Designing a minibinder for a four helix bundle protein from Anaerolineales

The target is a four helix bundle protein from Anaerolineales, and the sequence used here may be one domain of it. The binding site lies almost entirely on helices and mixes hydrophobic side chains with charged and polar ones.

Target sequence: MDKKAFQNRTKQLALRIIKLAEALPPGRTGDIIGRQIVRSATSVGANYRAACRAKSPADFLNKLKIVEEEADETLYWLELIVEAELLSETRLSEIISETNEIVAMTVAAIKTQKRKQK

Starting minibinder, 70 residues: MKELARKLANGDGKVSKEDLSKLSDEEKEKQKKRFEELAKDFGADFDDEDFIIFLQYKVKNFYRYFKFNQ

Predicted complex (target, then binder):
């Protein structure tokens, strides 16, 4: 059992998003969305890593809330990329699925953490 | 997930525990296996209620995405 496994999972998501951003059409829209999604996706992993190093249960919960926000924002940028037809849906389906699972898992973890703090 | 989300989500995208009971045993087992894989990576001791939360959220978010593609 290794907390590094989920850290690696969020890291791999960020790496795939970085590669996806490089595939966006050149121009203002691609540049802007690419910057936004790279920022949010890399923040997911960075904040989850910080959560694993939390110094208190309250710190852990706060970091998980940030992870949820950034992962949900990443999902939003992916929705826009699909709806604006900047990349094909088939290319994005696995990234969307993994991002959705990270959000769902983080929400469950937040609820579990709140239960334990009582 | 598209077929599952279409079957389970109501018009406002909410998914109840009763809605989840409509899943086939095969789909429930598939989703439980995925949850256990993710929980192992997370390193936390999750229970069955956490699985339900996970699945409700996963379906809800996928329904939102699926709705935009219709």
């Amino acid at each position: 059992m290794d907390k590094k496994a989920f850290q690696n999972r969020t890291k791999q998501l960020a790496l795939r998003i970085i590669k996806l951003a490089e595939a966006l059409p050149p121009g203002r829209t691609g540049d802007i969305i690419g910057r936004q999604i790279v920022r949010s996706a890399t923040s997911v992993g960075a904040n989850y890593r910080a959560a694993c190093r939390a110094k208190s249960p309250a710190d852990f919960l706060n970091k998980l809330k940030i992870v949820e926000e950034e992962a949900d924002e990443t999902l939003y940028w992916l929705e826009l990329i699909v709806e604006a037809e900047l990349l094909s849906e088939t290319r994005l389906s696995e990234i969307i699925s993994e991002t959705n699972e990270i959000v769902a898992m983080t929400v469950a973890a937040i609820k579990t953490q709140k239960r334990k703090q009582k | 997930m598209k077929e599952l989300a279409r079957k389970l989500a109501n018009g406002d995208g909410k998914v109840s525990k009763e809605d989840l009971s409509k899943l086939s045993d095969e789909e429930k087992e598939k989703q439980k296996k995925r949850f256990e894989e993710l929980a192992k990576d997370f390193g936390a001791d999750f229970d069955d209620e956490d699985f339900i939360i996970f699945l409700q959220y996963k379906v809800k978010n996928f329904y939102r995405y699926f709705k935009f593609n219709q």

All structures and outcomes here are computed predictions, and none has been confirmed by experiment. Each variant is made from the working design, the best one so far, and compared with it.

Problem: What does I53W, in the binder's fourth helix, do to predicted binding?

Solution: It is greatly reduced. Binder I53 rests against target A108 and K111, whereas the tryptophan variant cannot be placed reliably on the target. The large ring may not fit, but there is no dependable structure to check this against. I53 stays.

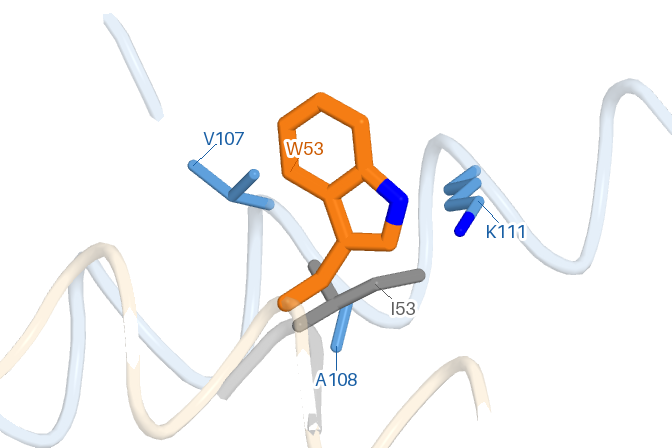
I53W is shown with the old side chain in gray, the new one in orange, and target V107, A108 and K111 in blue. Throughout, dashed lines are the polar contacts of just the one model drawn; the description keeps to bonds found in a majority of the models.

Problem: How does A39W, in the third helix, fare?

Solution: Computed binding goes down. Binder A39 only grazes target M105, while tryptophan lies against M105, A108 and A109. Binder F42 gains target F60 and L64, but binder F46 loses M105 and A109, and binder F54 loses M105. The new ring seems to compete for surface that other aromatics already cover, and it is not kept.

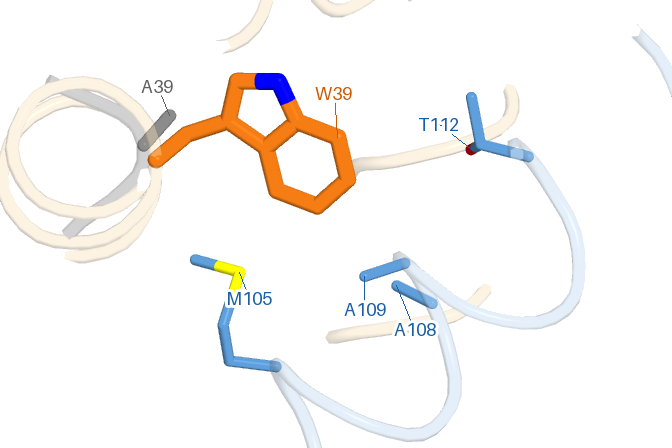
A39W is shown beside target M105, A108, A109 and T112.

Problem: What happens with A39K at the same position?

Solution: Predicted binding is greatly improved, and this becomes the working design. The lysine lies against target M105. In the following loop, binder F42 adds target L64 and T106, and binder A44 reaches target F60. The variant gives up salt bridges from binder R34 to target E98 and binder D50 to target R115. A slender, flexible side chain may let the loop settle where a bulky ring disturbs it.

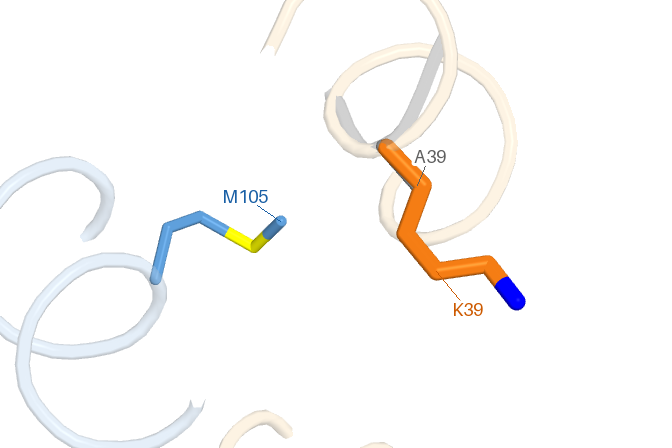
A39K is shown with target M105.

Problem: What is the effect of E27D and D41E together, both in the third helix?

Solution: Computed binding goes up, and both mutations are carried forward. Binder position 27 has no lasting contact with the target in either form. E41, like the aspartate before it, sits against target A5 and F6 and pairs with R9, while binder R34 regains its salt bridge to target E98. The longer glutamate may reach its partners more comfortably, but neither mutation can be credited alone.

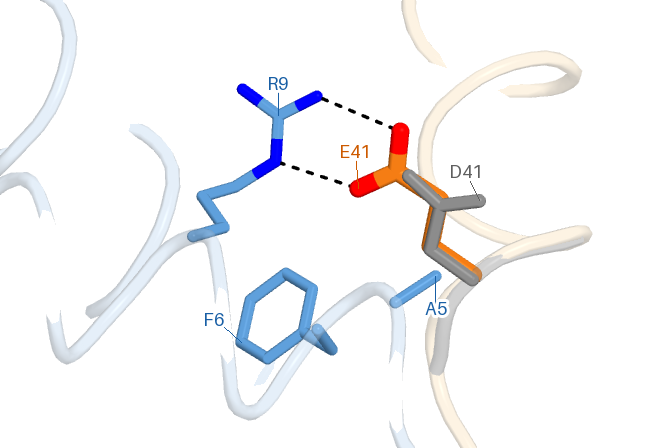
D41E is shown with target A5, F6 and R9.

Problem: Does D48E, in the fourth helix, change predicted binding?

Solution: It falls sharply, so D48 remains. Neither acid holds a contact with the target, but the neighbouring binder D47 loses its hydrogen bonds and packing with target T112. Aspartate often stabilizes the start of a helix, so the replacement may act indirectly by altering how the loop joins this one.

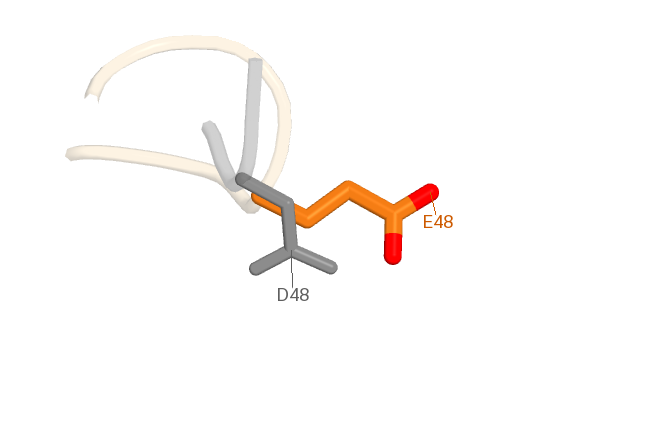
D48E is shown with no target residue near enough to draw.

Problem: How does the design respond to A44L, in the loop between the third and fourth helices?

Solution: The mutation is predicted to be strongly deleterious and is dropped. Leucine keeps alanine's contact with target F60 and adds A109. However, binder F42 leaves target T106, binder G43 loses its backbone hydrogen bond to target Y48, and binder D45 loses its salt bridge to target K116. The extra bulk probably shifts the loop, at a cost that new contacts along the fourth helix do not repay.

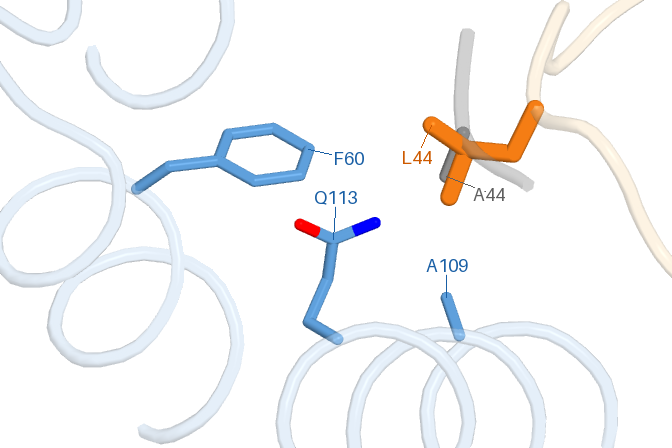
A44L is shown with target F60, A109 and Q113.

Problem: What follows from D45T, in the same loop?

Solution: Computed binding drops steeply, and D45 is retained. The aspartate lies against target K116 and pairs with its positive charge, whereas uncharged threonine only brushes T112, Q113 and K116. Binder D47 also lets go of target T112, which suggests that the charge pair helps position this end of the loop.

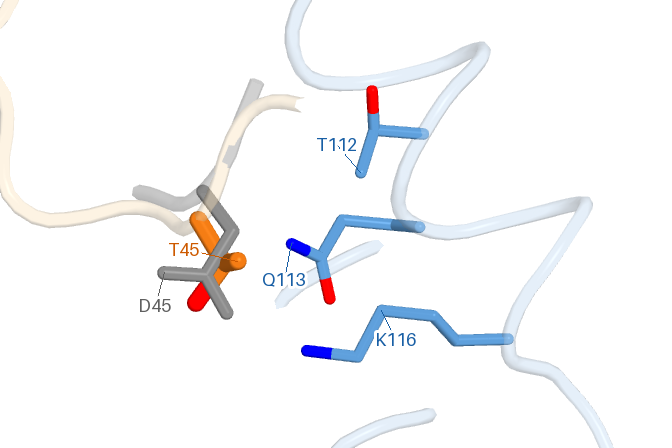
D45T is shown with target T112, Q113 and K116.

Problem: What if A44L is combined with F68L, near the end of the fourth helix?

Solution: Predicted binding is much reduced, and neither mutation is kept. L44 again adds target A109 while the loop loses contacts, here with target Y48, T106 and T112. Binder F68 lies on target V82 and E83, but L68 meets E79 instead. Since A44L alone causes a large drop, the share due to F68L is unclear.

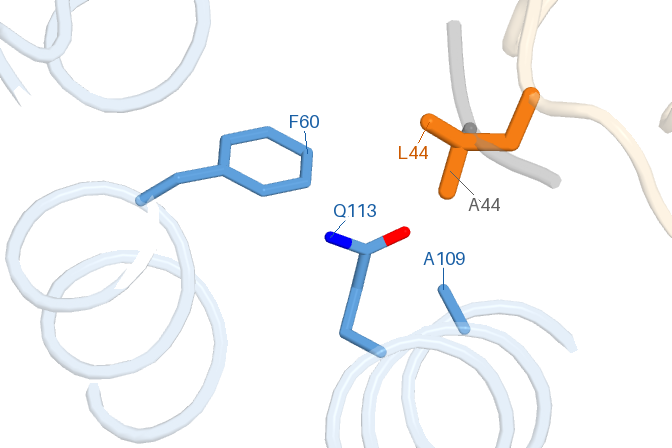
A44L in this paired variant is shown with target F60, A109 and Q113.

Problem: How does L38I, in the third helix, compare with the working design?

Solution: It is predicted to be deleterious, so L38 stays. Leucine touches target R9, E101 and M105, and isoleucine keeps E101 and M105 while trading R9 for F6. Isoleucine branches closer to the backbone, which may suit both the helix and this surface less well.

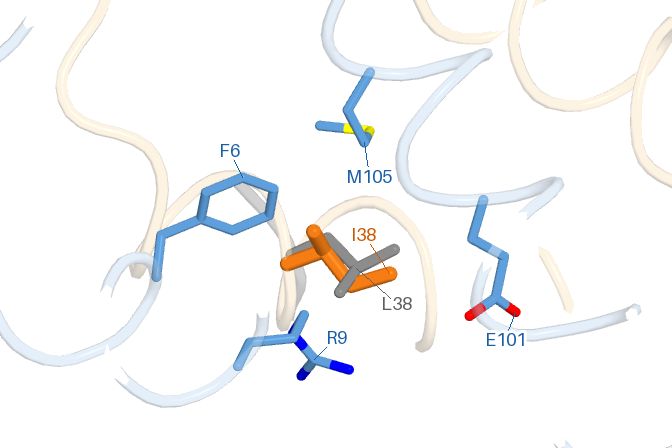
L38I is shown with target F6, R9, E101 and M105.

Problem: What does Y65K do in the fourth helix?

Solution: Predicted binding is essentially unchanged, and the working design keeps Y65. The tyrosine rests on target E89 and S93 and hydrogen bonds to the S93 backbone. Lysine loses the packing but still bonds to S93, while binder F68 picks up target E79 and E89. These changes may roughly cancel.

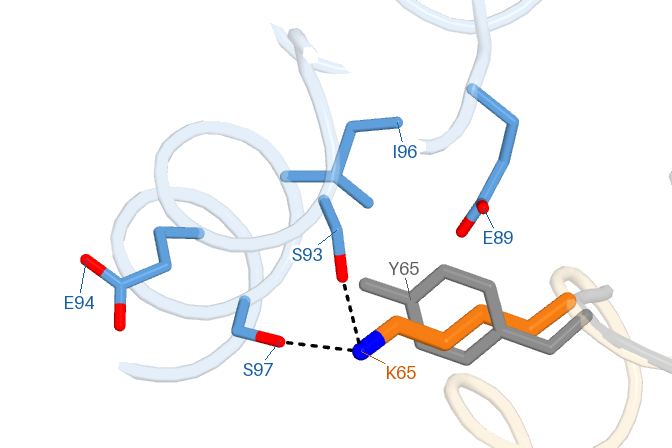
Y65K is shown with target E89, S93, E94, I96 and S97.

Problem: What is the outcome of F46E, in the loop after the third helix?

Solution: Computed binding goes down a long way, and F46 is kept. Its ring covers target M105, A108 and A109, whereas glutamate only skims A108, A109 and T112. The rest of the loop also loses target Y48, F60 and T106. A charged group is probably a poor match for this nonpolar patch, where burial would strip it of water.

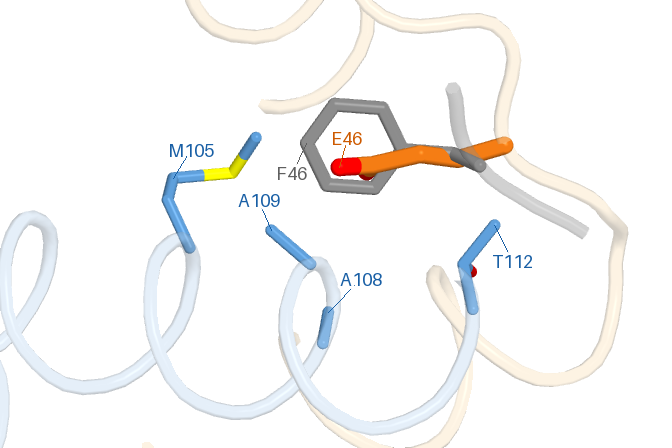
F46E is shown with target M105, A108, A109 and T112.

Problem: How do K14T, in an earlier loop, and F68L perform together?

Solution: Predicted binding is reduced, and the pair is set aside. Binder position 14 makes no persistent target contact before or after, and L68 touches target V82 and E83 just as F68 does. The contacts do not explain the decline or show which mutation causes it.

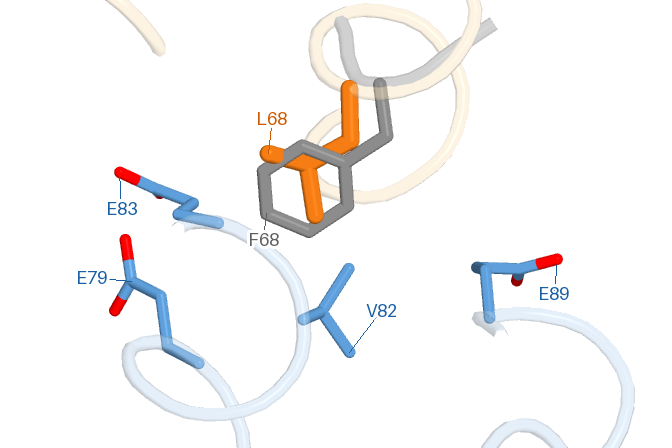
F68L is shown with target E79, V82, E83 and E89.

Problem: What happens when E41K reverses a charge in the third helix?

Solution: The mutation is predicted to be neutral, and E41 stays. Lysine keeps the packing against target A5 and F6 but loses the salt bridge to R9. That bridge therefore seems dispensable, although gains elsewhere, such as a hydrogen bond from binder R64 to target N100, may mask a cost.

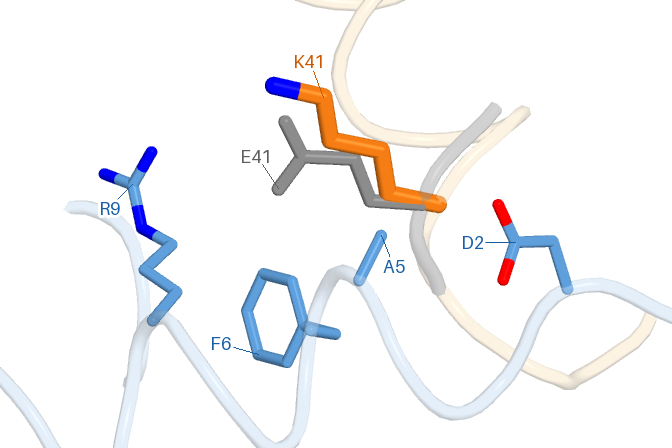
E41K is shown with target D2, A5, F6 and R9.

Problem: What comes of pairing K39Y in the third helix with D50E in the fourth?

Solution: Predicted binding is greatly reduced, so neither is adopted. Binder K39 only grazes target M105 in the working design, while tyrosine lies against it and hydrogen bonds to T112. At binder position 50, glutamate keeps the hydrogen bond to target T112, leaves A108 and adds a salt bridge to R115. Meanwhile the loop loses target Y48, F60 and T106. A ring at position 39 may again disturb the loop, though the two mutations cannot be separated here.

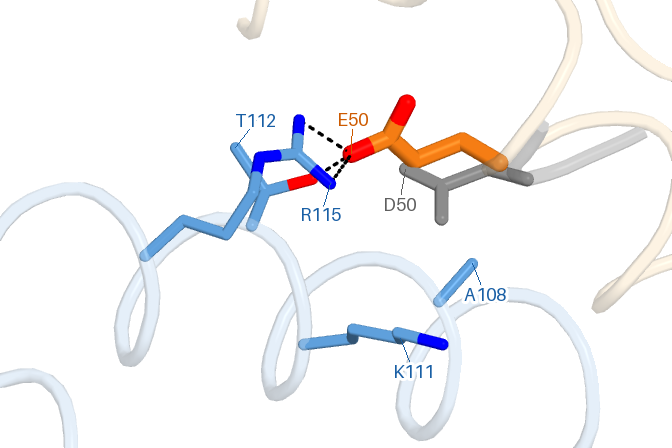
D50E is shown with target A108, K111, T112 and R115.

Problem: How does A44L fare alongside Y65F?

Solution: The pair is predicted to be strongly deleterious and is discarded. Lacking the hydroxyl, binder F65 leaves target E89 and S93 for L75, L78, E79 and I96. L44 touches target F60 and A109, and the loop loses Y48, T106 and K116, as with A44L alone. That mutation could account for the drop, leaving the effect of Y65F uncertain.

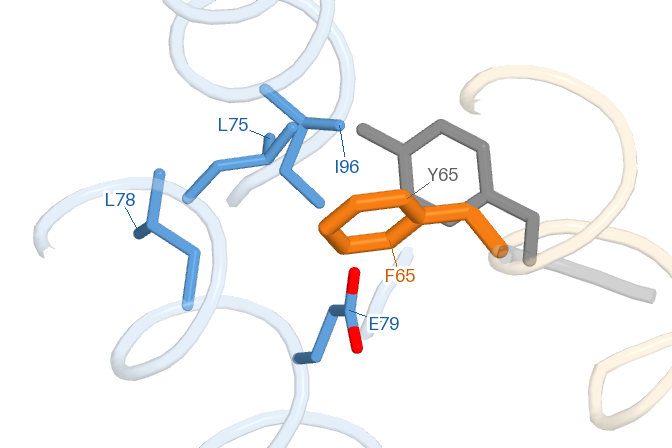
Y65F is shown with target L75, L78, E79 and I96, with the old binder laid onto the new pose.

Problem: What does G43M do in the loop after the third helix?

Solution: Computed binding falls sharply, and G43 remains. Methionine preserves glycine's backbone hydrogen bond to target Y48 and adds contacts with K3 and C52, but binder D47 loses its hold on target T112. Glycine allows backbone angles that other residues resist, and the loop may depend on that freedom.

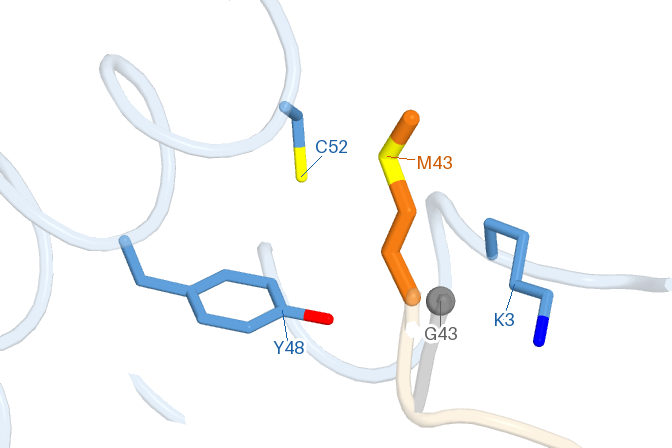
G43M is shown with target K3, Y48 and C52.

The best design overall carries E27D, A39K and D41E. Its predicted binding is greatly improved over the start, and its interface is modelled with confidence.

Final sequence: MKELARKLANGDGKVSKEDLSKLSDEDKEKQKKRFEELKKEFGADFDDEDFIIFLQYKVKNFYRYFKFNQ

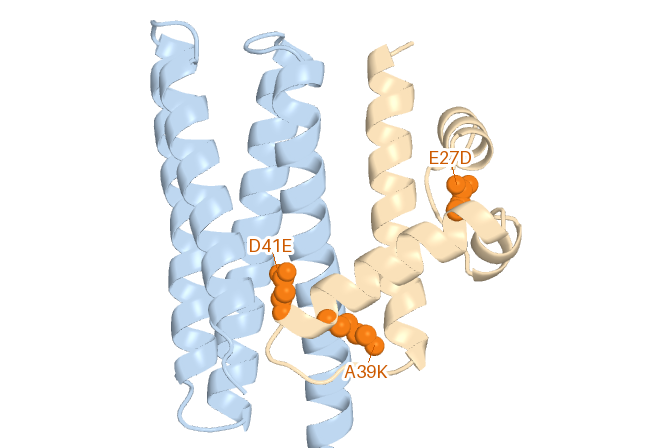
The final complex is shown with the target in pale blue, the binder in pale orange, and the side chains that differ from the start as orange spheres.

For this target, the predictions favor hydrophobic binder side chains around target M105, A108 and A109, supplied by F35, L38, F42, F46, I53 and F54, with binder Y57 covering nearby V103, A104 and V107. They also favor a closely fitted loop, with glycine at 43, a small residue at 44, and aspartates at 45 and 47 to engage target K116, T112 and R115. Flexible lysine is preferred at binder position 39 and aspartate at 48, apparently for their effects on that loop. Binder R34 and K58 complement target E101, though neither is varied here, while positions 41 and 65 tolerate lysine.

The predictions argue against tryptophan at binder position 39 or 53, isoleucine at 38, added bulk at 43 or 44, threonine at 45 and an acid at 46. They repeatedly disfavor variants that gain new contacts while loosening the loop's existing ones.